# Reading the interface of a minibinder for a baseplate assembly protein

The target is a baseplate assembly protein, possibly a single domain of it: MTTRYTGMNPDGTGNLNDMEHLKQSVRDILTTPLASRVMRREYGSLVPDLIDEPMNNTTRLQCMSAAVIALTRWEPRIALDAIDVVWKAGGRAGVTLSGTVMQTMQNVELTITLRE

The starting design is a 75-residue minibinder: MSKEKMKEILDKLKELVESNEDDPDFIPVALSLGTHQLKKFMDSEEPSEEEAAELVKEFIEQFIEVQKEYRARLQ

Folding the sequences together gives this model.
């Protein structure tokens, strides 16, 4: 029989919660319209305002720039390496990004749904 | 042709960031200015959708590299 501690927290907390928290932070930043929070009016990004514009390369440029700006300001735990805005049929939109988690130096790749 | 204009935009943004190296908020300003310049270029030259997508990708990737260099100097 192993000498593992039984009866300790059985729900498997730890690194999964940290990564999920990071993913949620990125999603919140990119999907929160500027000036929509009472206590932090600068929090968020211009992406929600831009994603409703026509799906062309000008809008893609503006969305990617807005995402870089917002993530640089509000999520310093990620050093961004690449970002792309992806449009799919039916008006769906998302962001794919890759970066490095500065505390662990682990690579991360995230896909965030902006509009279903 | 379009690479030459891209280089001009990135060189000007790099100079602006370097001239304001003590102000970390200047990076978003520089990116906004470069975004505006690239949009004006694409409106004027009317590149194909494929060419425009490549210009957008290249601009963002290069600006991210400028940002990384700047962050390393601040640490």
């Amino acid at each position: 029989m192993t000498t593992r501690y039984t009866g300790m927290n059985p729900d498997g907390t730890g690194n999964l919660n940290d990564m999920e928290h990071l993913k949620q932070s990125v999603r919140d930043i990119l999907t929160t319209p500027l000036a929509s929070r009472v206590m932090r009016r600068e929090y968020g990004s211009l992406v929600p305002d831009l994603i409703d514009e026509p799906m062309n390369n000008t809008t893609r440029l503006q969305c990617m720039s807005a995402a870089v700006i917002a993530l640089t300001r509000w999520e310093p735990r990620i050093a961004l390496d690449a970002i792309d805005v992806v449009w799919k049929a039916g008006g769906r939109a998302g962001v794919t990004l890759s970066g490095t988690v500065m505390q662990t130096m682990q690579n991360v790749e995230l896909t965030i749904t902006l509009r279903e | 042709m379009s690479k030459e204009k891209m280089k001009e935009i990135l060189d000007k943004l790099k100079e602006l960031v370097e001239s304001n190296e003590d102000d970390p908020d200047f990076i978003p300003v520089a990116l906004s200015l470069g975004t505006h310049q690239l949009k004006k270029f694409m409106d004027s030259e009317e590149p194909s959708e494929e060419e425009a997508a490549e210009l957008v990708k290249e601009f963002i990737e290069q600006f991210i590299e400028v940002q990384k260099e700047y962050r390393a100097r601040l640490q």

The site combines a helical face of the target, from N57 to R73, with a neighboring strand, from I78 to I83. Binder helices 2 and 3 lie against that face, and helix 3 also reaches the strand. All structures and outcomes here come from calculation, not experiment. Each mutant is compared with the baseline, the best design up to that point, and mutations always refer to the binder.

## 1. I60L

I60L is strongly disfavored by the calculation. In helix 3, I60 rests against target M64, but with leucine no reliable complex is predicted. The two residues are equally large and similarly hydrophobic, so side-chain shape probably matters here.

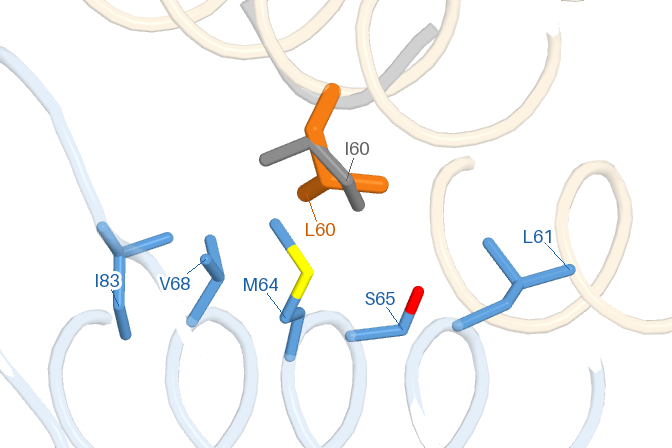
I60L near target L61, M64, S65, V68 and I83, with the old side chain gray, the new one orange and target residues blue. Throughout, dashed lines are the polar contacts of just the one model drawn; the text follows the consensus of the predictions, so the two can differ.

## 2. A53N

The calculation disfavors A53N. Alanine, in helix 3, only grazes target N57 and R60, while asparagine hydrogen-bonds to R60. However, binder K57 now lies near that same arginine, and repulsion between the positive charges may outweigh the new bond.

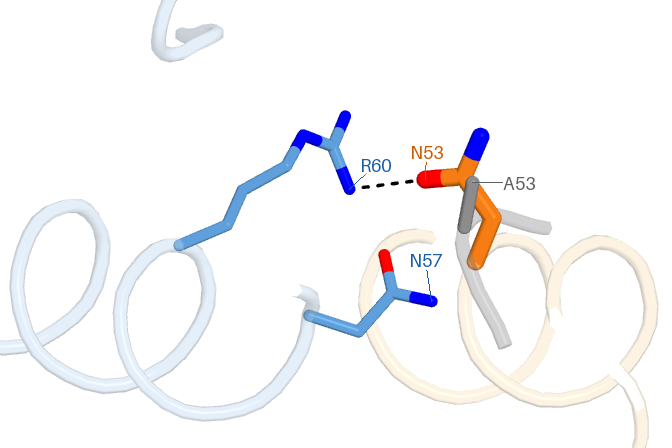
A53N beside target N57 and R60.

## 3. L38M

L38M is favored and becomes the baseline. Both side chains meet target L61 from helix 2, but the surroundings change. Binder K39, M42 and F63 gain contacts with target Q62, N57 and S65, respectively, while binder P28 leaves target I69 and binder L31 leaves target S65 and V68. Flexible methionine may let the helices settle differently.

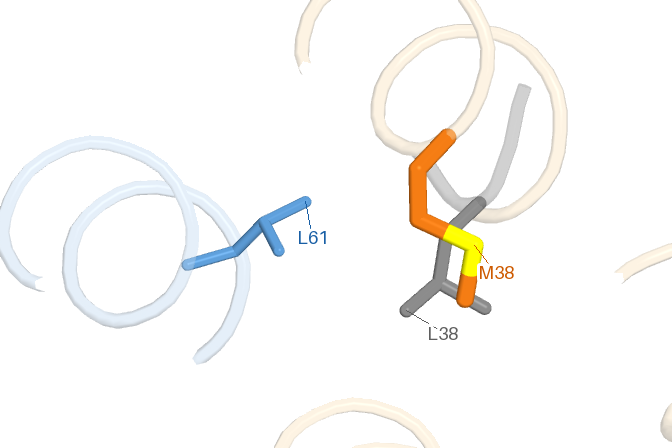
L38M beside target L61.

## 4. P28A, K68F, Y70V

Together, P28A, K68F and Y70V are disfavored. Position 28 trades target R73 for I69. F68 touches target A79 but cannot keep lysine's salt bridge to target D81, and V70 loses tyrosine's contact with target T72. Either loss could contribute.

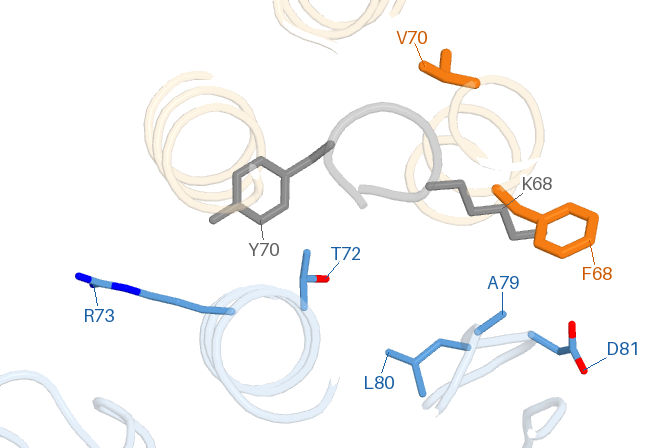
K68F and Y70V near target T72, R73, A79, L80 and D81.

## 5. M42F, I60T, F63Y

The calculation weighs heavily against M42F, I60T and F63Y combined, and finds no dependable binding arrangement. In the baseline, M42 touches target N57, I60 meets target M64 and S65, and F63 covers target S65, V68 and I69. Adding hydroxyl groups to this largely hydrophobic center is plausibly costly.

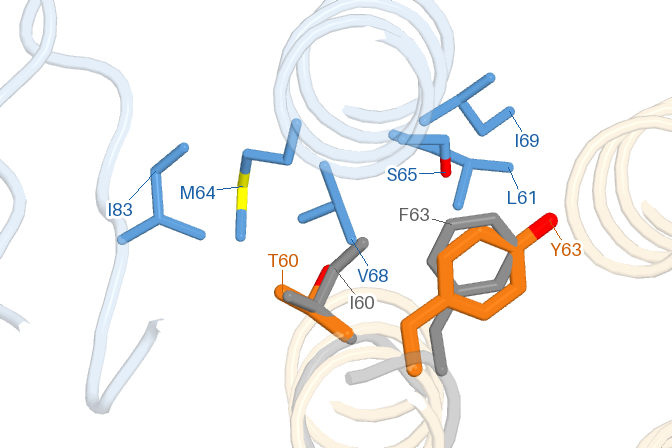
F63Y and I60T near target L61, M64, S65, V68 and I69.

## 6. D25E, L31Y, F63N

With D25E, L31Y and F63N, the mutant is sharply disfavored, and its placement is uncertain. D25 only brushes target R73, whereas L31 and F63 both lean on target I69. Tyrosine may crowd that patch, and small, polar asparagine may leave it poorly covered.

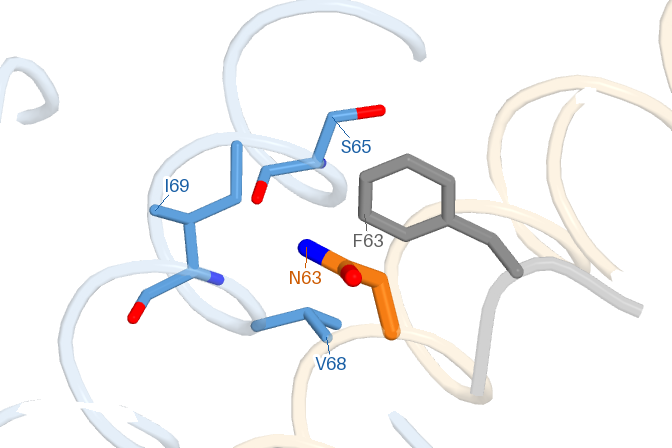
F63N, overlaid on the baseline's pose, near target S65, V68 and I69.

## 7. T35F

T35F leaves the calculation essentially indifferent, so T35 stays. Threonine, in helix 2, hydrogen-bonds to target S65. Phenylalanine gives up that bond but spreads across target L46, Q62, S65 and I69. With other contacts also gained and lost, broader packing seems only to offset the costs.

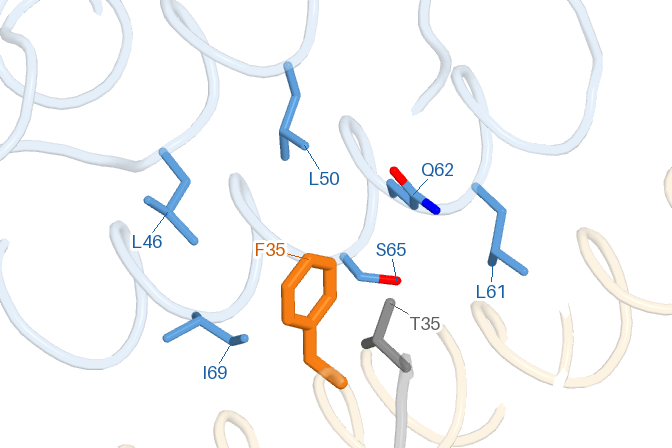
T35F among target L46, L50, L61, Q62, S65 and I69.

## 8. M38W, I60K, F63R

The set M38W, I60K and F63R is strongly disfavored, with no credible complex predicted. The original side chains cover target L61, M64, V68 and I69. Bulky tryptophan might not fit, and burying lysine and arginine against nonpolar surface would strip their charges of water.

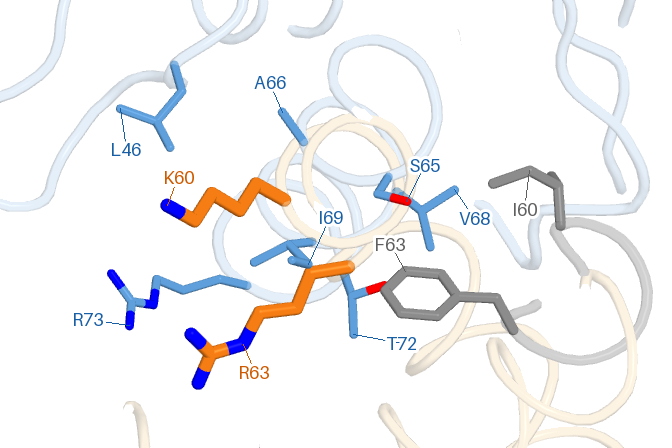
F63R and I60K, overlaid on the baseline's pose, near target S65, V68 and I69.

## 9. A53E, K68R, R71I

A53E, K68R and R71I are strongly favored by the calculation, and all enter the baseline. Position 53 still only skims target N57. R68 keeps the salt bridge to target D81 and adds contact with A79 and a hydrogen bond to the L80 backbone, as suits arginine's broad charged group. I71 gives up arginine's bonds to the target backbone at P76 and I78, and nestles against P76 and A79.

Nearby, binder Q67 trades its hydrogen bond with target T72 for one with the I78 backbone, and binder I64 reaches target I83. A closer fit along the strand is a likely explanation, though no single mutation can be credited.

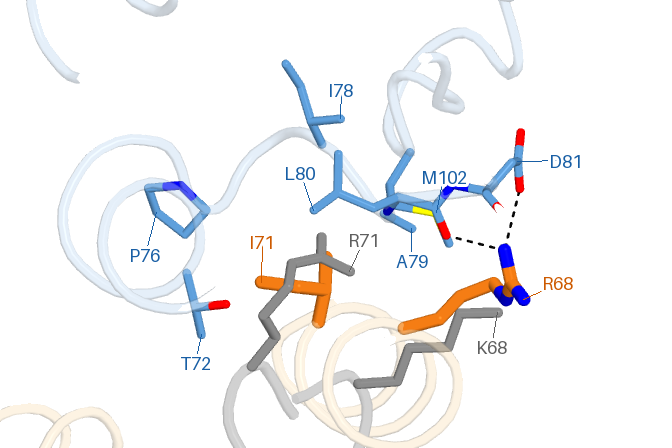
R71I and K68R near target P76, I78, A79, L80 and D81.

## 10. I64E, Q67E, L74Q

Combining I64E, Q67E and L74Q is heavily disfavored and leaves the binder without a well-defined position. I64 lies along target L80 to I83, Q67 bonds to the target backbone at I78 and L80, and L74 hardly reaches target P76. Glutamate lacks glutamine's hydrogen-bond donor, and the new negative charges may repel target D81.

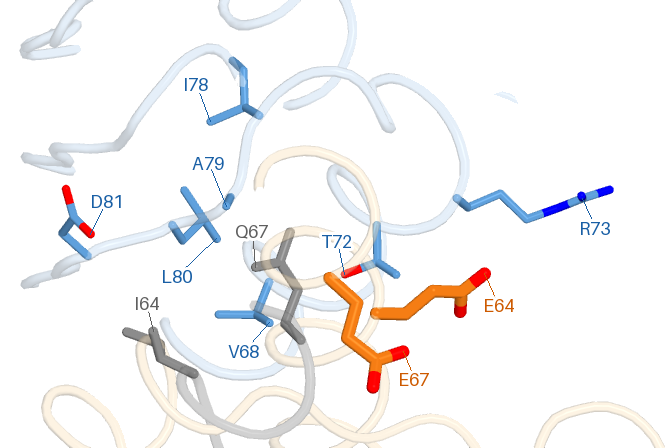
Q67E and I64E, overlaid on the baseline's pose, near target V68, T72, I78, L80 and D81.

## 11. E18K

E18K is neither favored nor disfavored, and is not kept. This helix 1 position has no lasting target contact with either residue, which probably explains why reversing its charge matters so little.

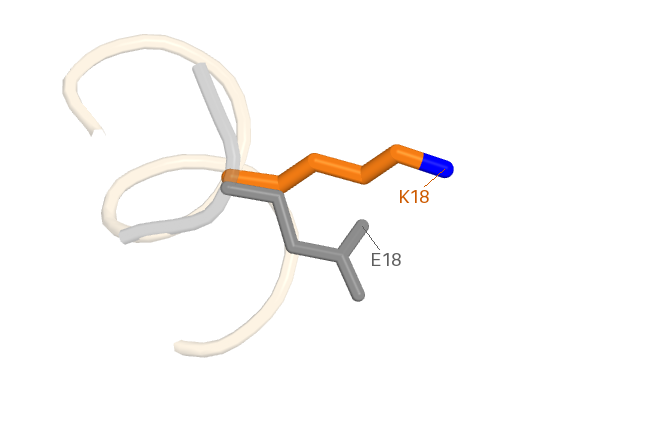
E18K, with no target residue close enough to draw.

## 12. P28I, A52Q, F63L

For P28I, A52Q and F63L, the calculation is about neutral, and the baseline stands. I28 extends proline's contact with target R73 to I69 and T72, while Q52 stays against target N57. L63 keeps target S65 but loses V68 and I69. The gain at 28 may compensate for the loss at 63.

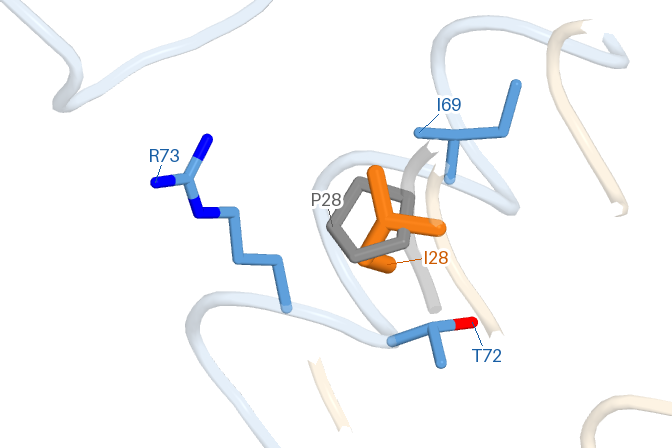
P28I beside target I69, T72 and R73.

## 13. E53G, Y70K, I71V

E53G, Y70K and I71V together are strongly disfavored. The binder shifts on the target: K70 loses tyrosine's contact with target T72, and the shorter V71 keeps target A79 but exchanges P76 for M102 and M105. Glycine changes little in the contacts at 53, though it may destabilize helix 3.

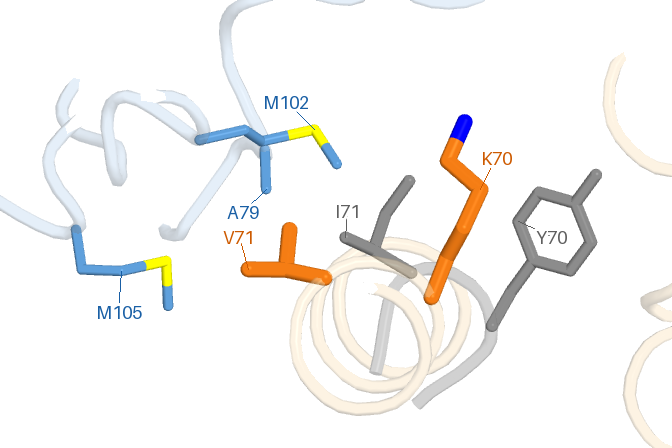
I71V and Y70K near target A79, M102 and M105, with the old binder overlaid on the new pose.

## 14. S32D, E49G, E53L

The calculation disfavors the trio S32D, E49G and E53L. Positions 32 and 53 remain at the fringe of the interface, and G49 preserves the backbone hydrogen bond to target N57. Binder L31 loses target T72, but otherwise the contacts offer little explanation.

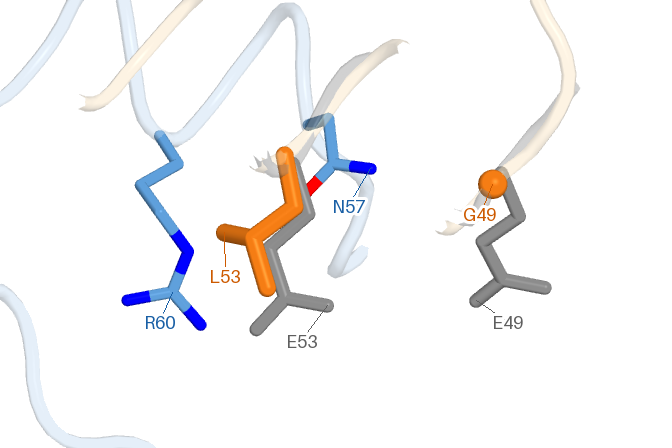
E49G and E53L near target N57 and R60.

## 15. V66I

V66I makes no appreciable difference to the calculation and is not carried forward. Although it lies in helix 3, neither side chain engages the target steadily, and the extra carbon seems easily accommodated.

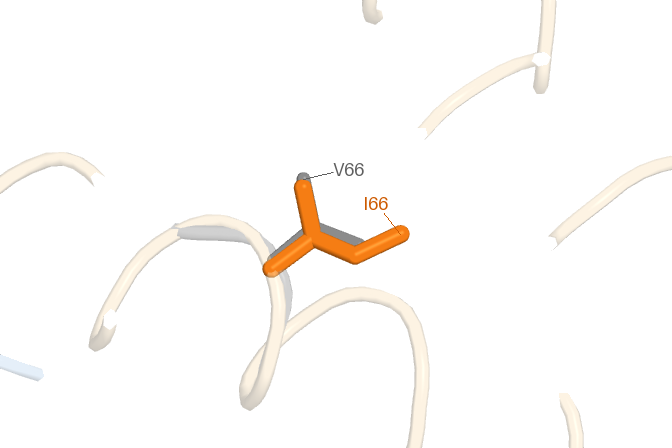
V66I, with no target residue near enough to show.

## 16. K39N, I71Y, L74W

K39N, I71Y and L74W yield a strongly disfavored mutant. N39 loses lysine's packing against target T58 and Q62, and W74 finds no steady partner. Y71 bonds to the backbone of target P76 and adds contact with I78 and M102. Yet binder Q67 loses its bond to target I78, and binder R68 leaves target A79, suggesting that the large ring disturbs its neighbors.

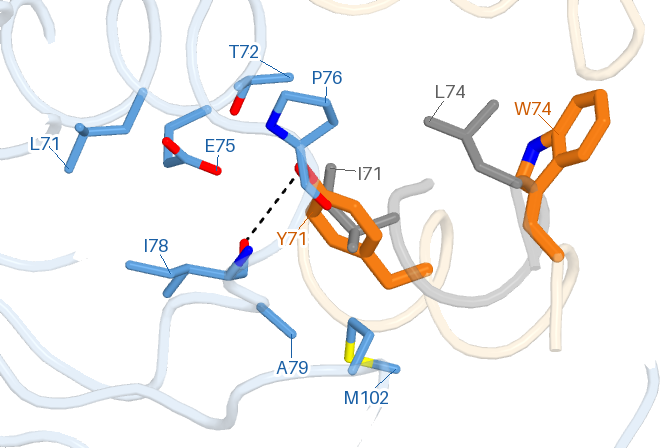
I71Y and L74W near target T72, P76, I78, A79 and M102.

## 17. Q67M

The calculation strongly disfavors Q67M. Glutamine touches target V68, T72 and L80 and hydrogen-bonds to the backbone of I78 and L80. Methionine, similar in size, retains only the T72 contact, and binder P28, L31 and E49 also lose interactions. This lone mutation suggests that the amide anchors helix 3 to the strand.

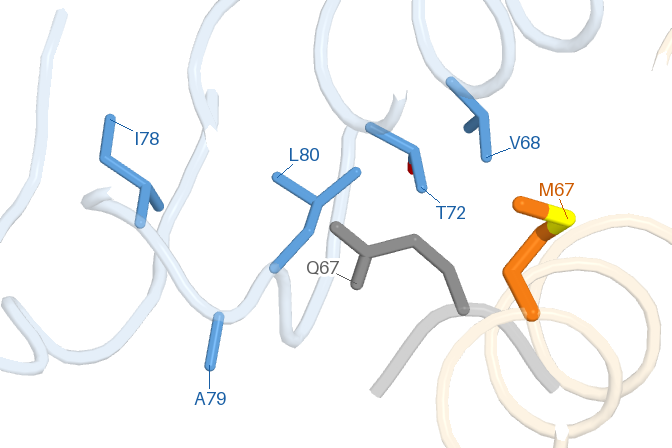
Q67M among target V68, T72, I78, A79 and L80.

## What this target wants from a binder

The best design carries L38M, A53E, K68R and R71I, and the calculation strongly favors it over the start: MSKEKMKEILDKLKELVESNEDDPDFIPVALSLGTHQMKKFMDSEEPSEEEAEELVKEFIEQFIEVQREYIARLQ

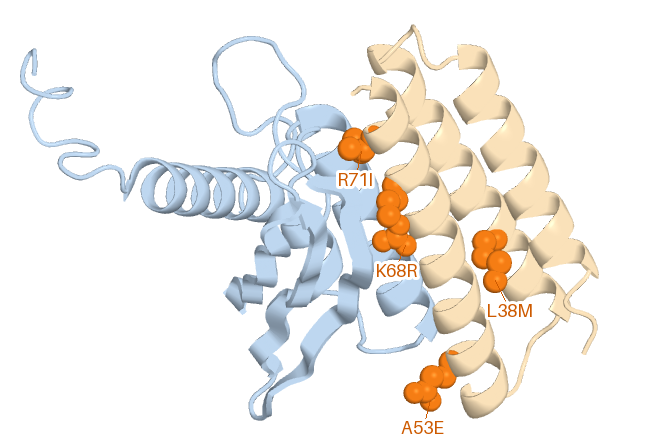
The final complex, with the target pale blue, the binder pale orange and side chains that differ from the start as orange spheres.

On the target's helical face, the predictions favor hydrophobic coverage: binder M38, V56 and F59 against target L61, binder I60 against target M64, and binder L31 and F63 around target I69. Position 60 appears to need isoleucine's shape, since even leucine is strongly disfavored. Position 63 tolerates leucine in one combination, and position 35 accepts either a hydrogen bond or an aromatic ring.

Along the strand, they favor polar anchors flanked by nonpolar side chains. Binder Q67, the best-supported anchor, bonds to the target backbone, and binder R68 pairs with target D81. Binder I64 lies along the strand, Y70 meets target T72, and I71 covers target P76 and A79. Evidence for these last four positions comes only from combined mutations.

The predictions argue against polar or charged replacements at binder positions 60, 63 and 64, against removing the amide at 67, and against bringing positive charge near target R60. Extra contacts are not enough in themselves, particularly when they come at the expense of the existing bonds to the strand.